The target is the toxin Doc from Isoptericola.

Target sequence: MTALPTHADTLAICRRFGWHEREPGALLHVLSRPAGRQFGVELFPGVHAKAAALMDTVNRLHPLVDGNKRLSWILVLRTYQLAGLHIEADDDQAEVFVLTVAGPHLSVERIAEWLADHCQSGPSIKG

Starting nanobody, numbered sequentially: QVQLQESGGGLVQAGGSLRLSCAASGNTDSLGSMGWYRQAPGKEREFVAAISRRGTTRYADSVKGRFTISRDNAKNTVYLQMNSLKPEDTAVYYCASFLPDYWGQGTQVTVSS

Predicted complex (target, then binder):
Amino acid sequence: MTALPTHADTLAICRRFGWHEREPGALLHVLSRPAGRQFGVELFPGVHAKAAALMDTVNRLHPLVDGNKRLSWILVLRTYQLAGLHIEADDDQAEVFVLTVAGPHLSVERIAEWLADHCQSGPSIKG
Amino acid sequence: QVQLQESGGGLVQAGGSLRLSCAASGNTDSLGSMGWYRQAPGKEREFVAAISRRGTTRYADSVKGRFTISRDNAKNTVYLQMNSLKPEDTAVYYCASFLPDYWGQGTQVTVSS
Repeated sequence: MTALPTHADTLAICRRFGWHEREPGALLHVLSRPAGRQFGVELFPGVHAKAAALMDTVNRLHPLVDGNKRLSWILVLRTYQLAGLHIEADDDQAEVFVLTVAGPHLSVERIAEWLADHCQSGPSIKG
Repeated sequence: QVQLQESGGGLVQAGGSLRLSCAASGNTDSLGSMGWYRQAPGKEREFVAAISRRGTTRYADSVKGRFTISRDNAKNTVYLQMNSLKPEDTAVYYCASFLPDYWGQGTQVTVSS
């Protein structure tokens, strides 16, 4: 079972950066989408699909007044951290990728493929 | 605070070229990666191209080979050179930044057949 960032974790991140929900419950709504099921089957099975769905949903629904692109990336990194994994991409690669996702032309499957290609076991060494 | 201002849009014949500019003003010391997006009437906004501070680029498949994104870090300006324009390229073009997380107001590009 793949863990997702909790609502409490997400609120803590937003407090640290001074980011505010556009309306009450917006973050809960966004966080529920990647965990979705239909007919008992996960809509987004596995860490890559769940992280991709989370990233897509945040950038599509804009739950915050400001900081949505940055939040989407932080939540992806947290999802991999919870699974004992990390994303291995330099800042340039990560930033331009987030910009690619912020214009909804990539499917969740294509987002998941990029994330899987840049994923490694263990915690991130980048400090 | 950073503000993004697009310019260079207009009416152009199919097969023609335009160059869009996105000038960033304000506290640009930490200005990071920048991108271009477009939105045609009745459609969702879509990604066009992005460029990092150091020049790493990505393009949407629909514009590869025709559009070139570039930047001048000294002027805090990002450019989109659009060649071989098609009527399908007609849209409002928006500039956006990742760090900080801002969007411009848009500039209209109309490609006539």

All structures and binding effects here are computed predictions, not measurements.

The first mutant is Ile51→Asn + Asp101→Ser. The binder's Ile51, in CDR2, grazes target Val96. Its Asp101, in CDR3, lies near target Asp66, packs on Gly67 and Lys69, hydrogen-bonds to the Asn68 and Lys69 backbone, and forms a salt bridge with Lys69. The pair is predicted to be very harmful, leaving no reliable pose. Serine cannot form that salt bridge, but either substitution could be responsible.

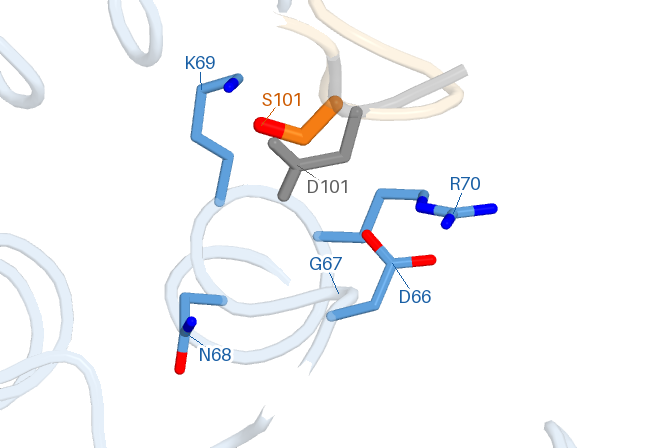
Asp101→Ser overlaid on the earlier pose near target Asp66 to Arg70, with the old side chain gray, the new one orange and the target blue. Here and below, any dashes link polar atoms that lie close in one sampled model; the discussion ignores those that don't recur across predictions.

Next comes Ser52→Phe + Phe98→Tyr. In CDR2, Ser52 hydrogen-bonds to target Asp92, while Phe98 in CDR3 rests on target Lys69, Arg70, Glu95, Val98 and Leu99. The mutant is far inferior by the score, and its placement is uncertain. Phenylalanine gives up the hydrogen bond, and tyrosine may bury a hydroxyl without a partner.

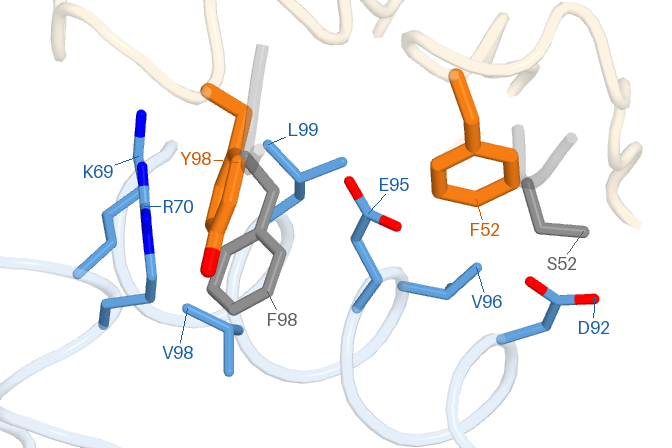
Ser52→Phe and Phe98→Tyr with target Lys69, Arg70, Asp92 and Glu95.

Ser52→Met + Leu99→Asp replaces the same partner of target Asp92, along with a CDR3 leucine that lies against target Arg70. The result is a large predicted loss, with no trustworthy complex. An acid near arginine looks attractive, but any benefit may be outweighed by the loss of the serine hydroxyl.

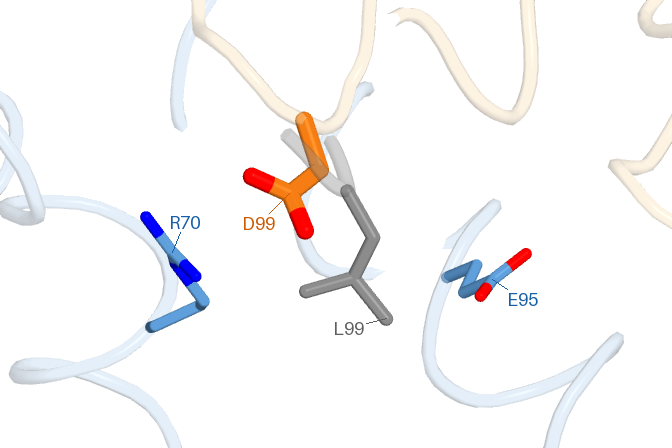
Leu99→Asp beside target Arg70 and Glu95.

Asp101→Thr changes only the binder's salt-bridge partner for target Lys69. It underperforms badly in silico and finds no convincing pose. This isolates position 101: a short, neutral, branched side chain apparently cannot replace the carboxylate.

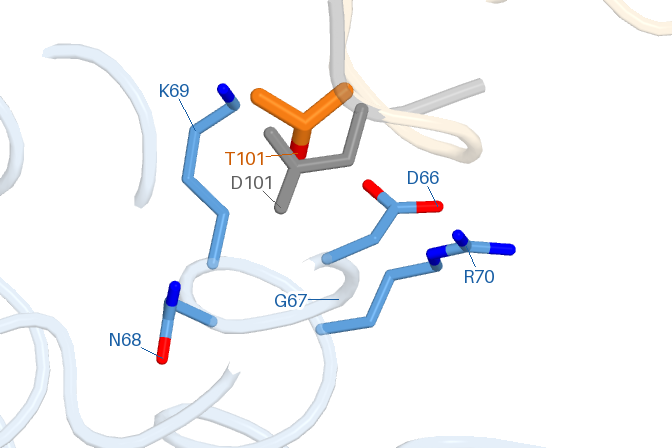
Asp101→Thr overlaid on the earlier pose near target Asp66 to Arg70.

Arg54→Lys + Asp101→Glu keeps the charge of both residues, which pair with target Asp92 and Lys69 respectively. The mutant is predicted to bind far more weakly, without a well-defined pose. Charge alone seems insufficient, and shape or reach probably matters at one or both sites.

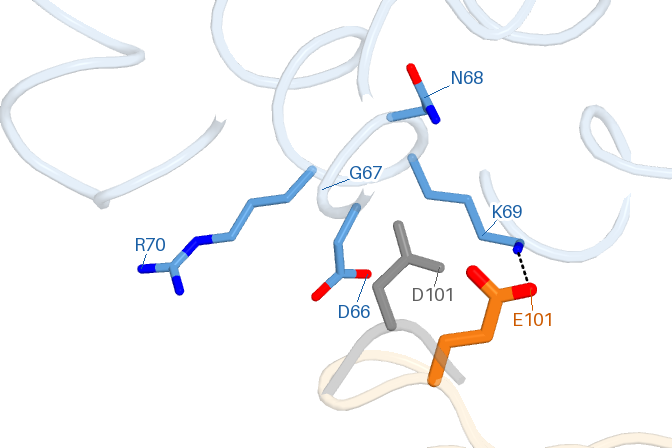
Asp101→Glu beside target Asp66 to Arg70.

In Arg58→Lys + Asp101→Asn, the aspartate facing target Lys69 changes together with a CDR2 arginine that packs on target Val96 and Phe97 and hydrogen-bonds to Thr100. This is predicted to be strongly harmful, and the docking is unreliable. Asparagine lacks the charge and lysine lacks arginine's flat guanidinium group, so either could be costly.

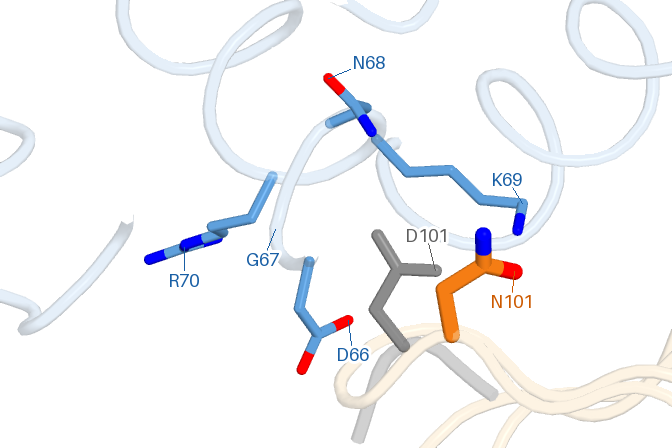
Asp101→Asn beside target Asp66 to Arg70.

Ser33→Asn alters a CDR1 residue that packs on target Glu95 and hydrogen-bonds to it through both backbone and side chain. The predicted loss is large, and no credible pose remains. Asparagine can also form hydrogen bonds, so its extra bulk is the likelier problem.

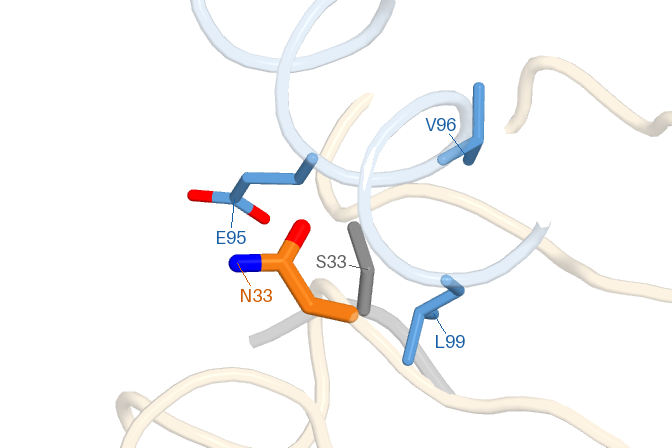
Ser33→Asn overlaid on the earlier pose near target Glu95, Val96 and Leu99.

Ala50→Ile enlarges a CDR2 side chain that sits against target Val96 and Leu99. It proves far inferior by the score, with no dependable placement. The patch is hydrophobic, but there may be no room for a branched group.

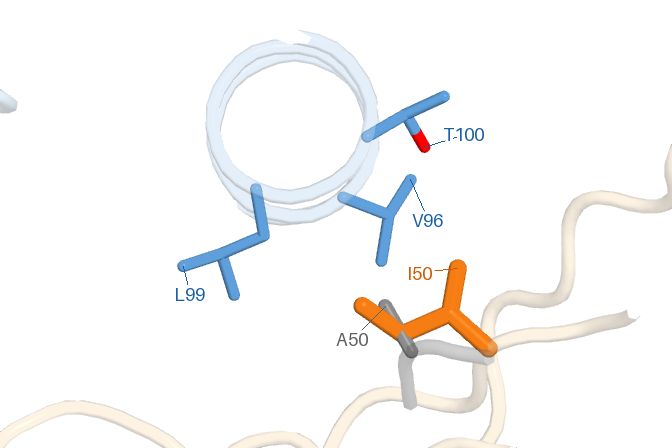
Ala50→Ile beside target Val96, Leu99 and Thr100.

Ser33→Phe + Ala50→Ile changes the binder's contacts with target Glu95, Val96 and Leu99 together. It underperforms severely in silico, again without a reliable complex. Ile50 does this by itself, so we learn only that Phe33 does not rescue it.

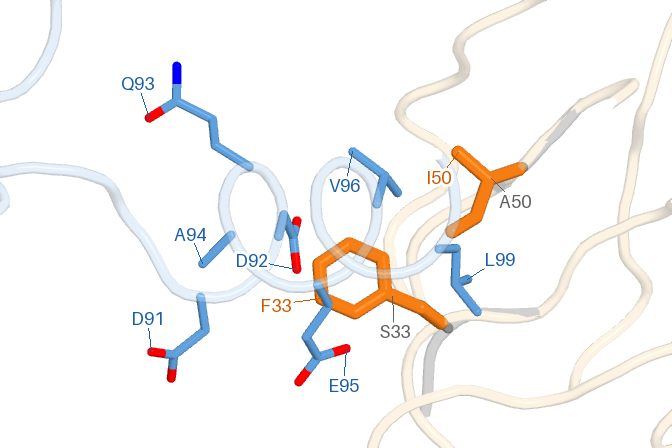
Ser33→Phe and Ala50→Ile overlaid on the earlier pose near target Asp91 to Val96 and Leu99.

Gly35→Pro + Asp101→Arg combines a change at a CDR1 glycine that brushes target Leu99 with a charge reversal opposite target Lys69. Binding is predicted to be much weaker, and the pose is unresolved. Arginine may repel the lysine, and proline may distort the binder's strand.

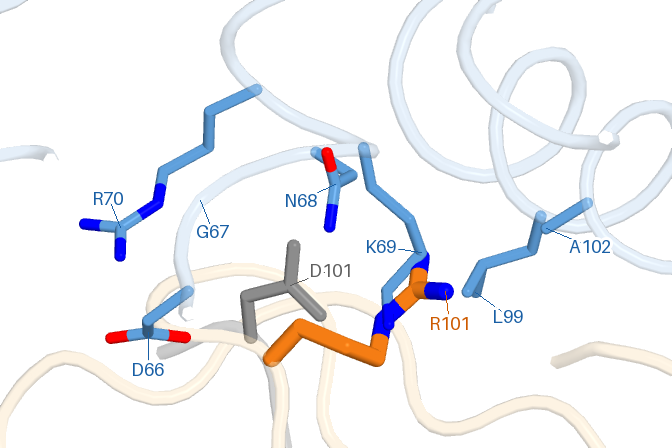
Asp101→Arg overlaid on the earlier pose near target Asp66 to Arg70.

Leu99→Pro + Asp101→Glu alters the CDR3 residues that meet target Arg70 and Lys69. The pair is a large predicted loss and yields no convincing arrangement. Proline restricts the backbone and glutamate moves the charge outward, either of which might spoil the loop's fit.

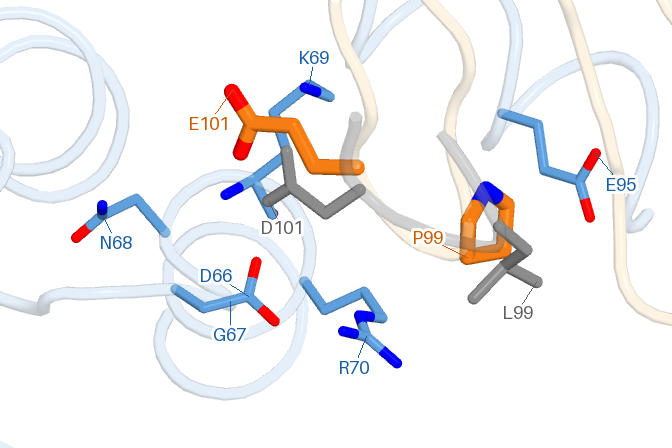
Leu99→Pro and Asp101→Glu with target Asp66 to Arg70 and Glu95.

Ser33→Ala removes the hydroxyl that hydrogen-bonds to target Glu95. It is predicted to be very helpful and replaces the starting sequence as the best design so far. Ala33 keeps the backbone hydrogen bond and the packing on Glu95. The binder's Phe98 now reaches target Trp73, and Asp101 bonds to the target's Arg70 backbone, although Ser52 and Arg58 lose their hydrogen bonds. Taken with the asparagine result, this suggests that small size matters more here than polarity.

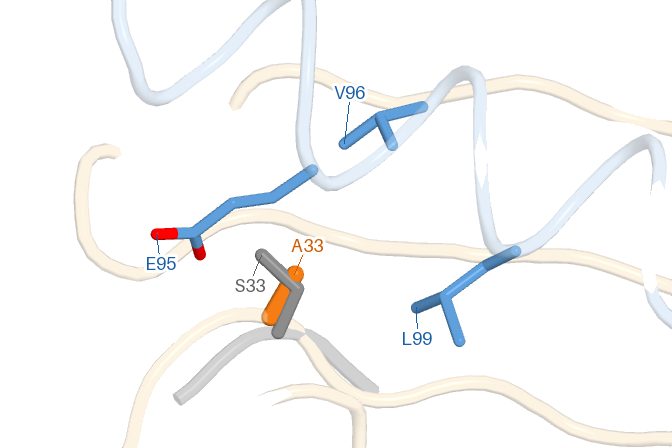
Ser33→Ala beside target Glu95, Val96 and Leu99.

On this Ala33 background, Gly32→His adds a side chain where CDR1 only skims target Glu95. It is inferior by the score and is dropped. His32 packs on Glu95 and hydrogen-bonds to it, but Ala33 loses its backbone bond there and Phe98 leaves target Trp73. The new contact seems to displace better ones.

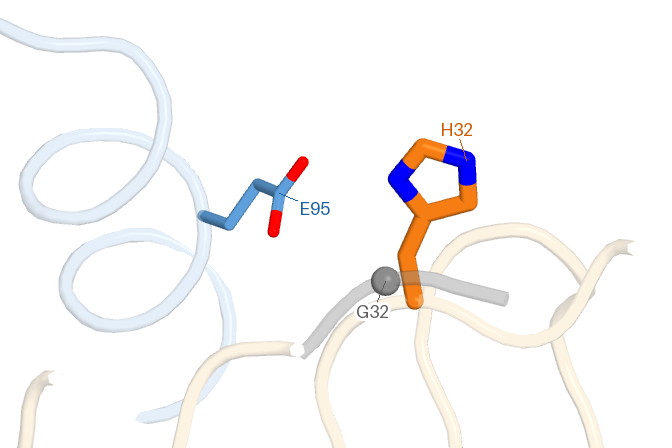
Gly32→His beside target Glu95.

Gly35→Ser + Arg53→Ala changes binder residues that lightly touch target Leu99 and Asp92 respectively. It falls far behind the best design so far in silico. Ser35 packs on Leu99, Ala53 makes no lasting contact, and the binder loses both Phe98's contact with target Trp73 and Glu44's salt bridge to target Arg60. Crowding at 35 or the loss of positive charge near Asp92 could be the cause.

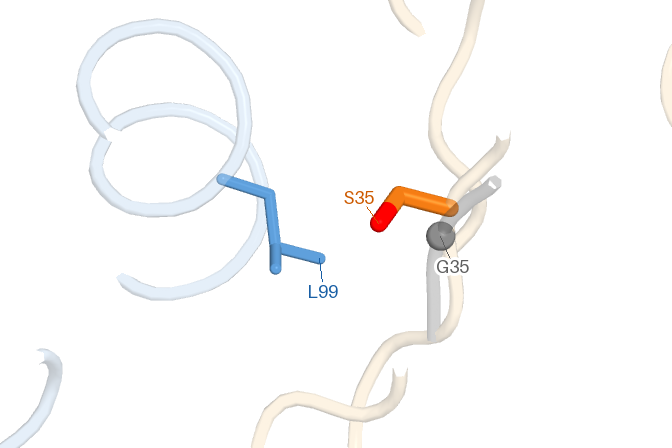
Gly35→Ser beside target Leu99.

Thr56→Asp + Asp101→Thr replaces a CDR2 threonine at the fringe of target Asp92 and Val96, plus the aspartate bridging to target Lys69. The mutant is predicted to be very harmful, with no reliable pose. Thr101 was already damaging alone, so repulsion between Asp56 and target Asp92 is plausible but unproven.

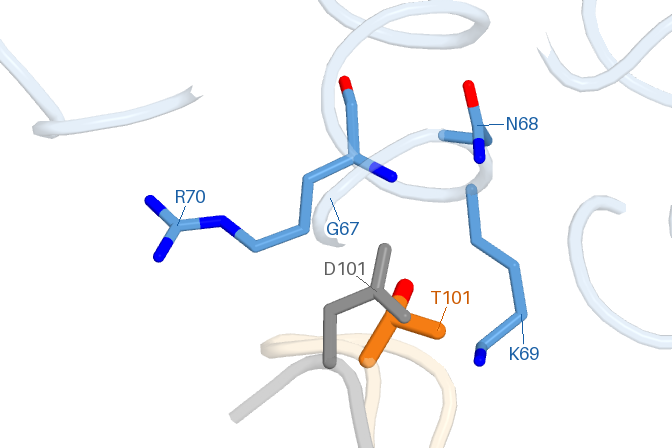
Asp101→Thr overlaid on the earlier pose near target Gly67 to Arg70.

Thr56→Ile + Leu99→Ala changes the same fringe threonine and the leucine resting on target Arg70. It is predicted to bind more tightly and becomes the best design so far. Ile56 packs on target Asp92, Ala99 still touches Arg70, and Ala33 gains target Val96. Asp101 shifts toward target Asp66, giving up some contact with Lys69, and Phe98 loses target Trp73. Closer packing at 56 or less bulk at 99 may explain the gain, but neither is tested alone.

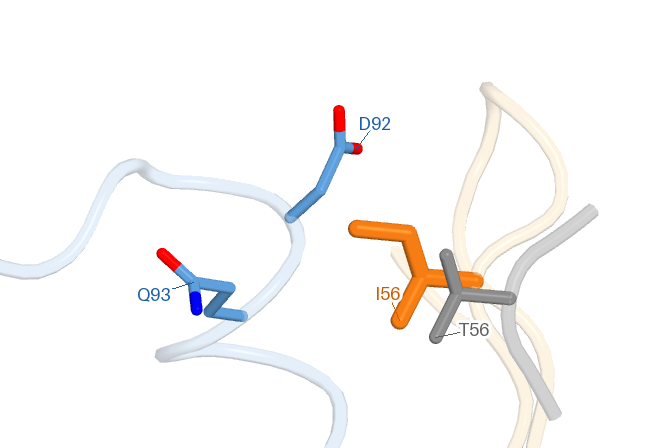
Thr56→Ile beside target Asp92 and Gln93.

Building on that, Phe98→Trp + Pro100→Ser replaces the ring lying on target Lys69, Arg70, Glu95 and Val98, and a proline in faint contact with target Asp66 and Arg70. The mutant outperforms the best design so far in silico and is kept. Trp98 retains the ring's contacts and adds target Trp73. Ser100 makes a backbone hydrogen bond to target Lys69, Ala99 trades packing on Arg70 for a backbone bond, and Tyr102 packs on target Asp66. The larger ring may fill the site better, while removing proline frees a backbone amide and may let the loop settle.

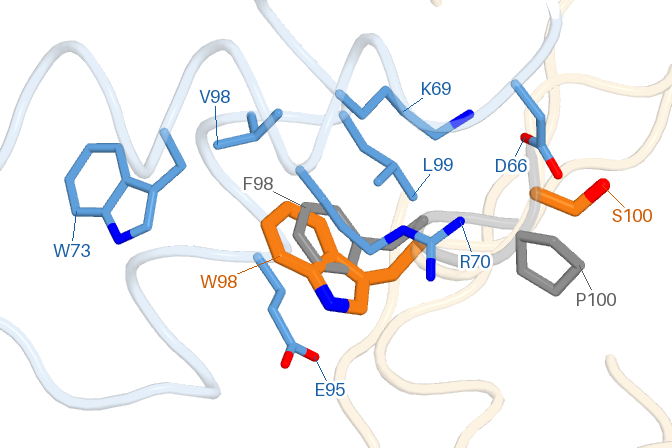
Phe98→Trp and Pro100→Ser with target Asp66, Lys69, Arg70, Trp73 and Glu95.

The best design overall carries Ser33→Ala + Thr56→Ile + Phe98→Trp + Leu99→Ala + Pro100→Ser. It is far superior to the start by the score, and its interface is predicted with confidence.

Final sequence: QVQLQESGGGLVQAGGSLRLSCAASGNTDSLGAMGWYRQAPGKEREFVAAISRRGITRYADSVKGRFTISRDNAKNTVYLQMNSLKPEDTAVYYCASWASDYWGQGTQVTVSS

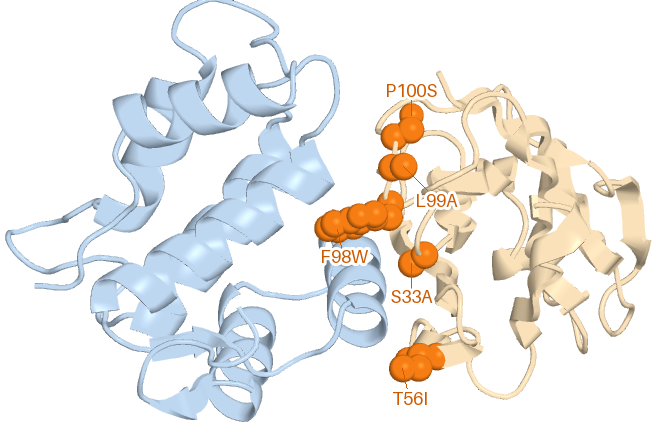
The final complex, with the target pale blue, the binder pale orange and the substituted side chains as orange spheres.

Against this target, the predictions favor a CDR3 that hydrogen-bonds along target Asp66 to Arg70, with aspartate at binder position 101 to pair with Lys69. They favor a large aromatic at 98, with tryptophan reaching target Trp73, followed by small residues at 99 and 100, though these changes appear only in combinations. Alanine suits binder positions 33 and 50, which lie close against the target's helix from Glu95 to Leu99. Around target Asp92, the favored design keeps the Ser52 hydroxyl and the Arg54 charge and adds Ile56 for packing. The binder's Tyr37, Phe47 and Arg58 cover the adjoining target surface from Val96 to His105.

The clearest things to avoid are extra bulk at binder positions 32, 33 and 50, and threonine at 101. Every other mutant that replaces Asp101, Ser52 or Gly35 is also a predicted loss, although each carries a second substitution that may share the blame.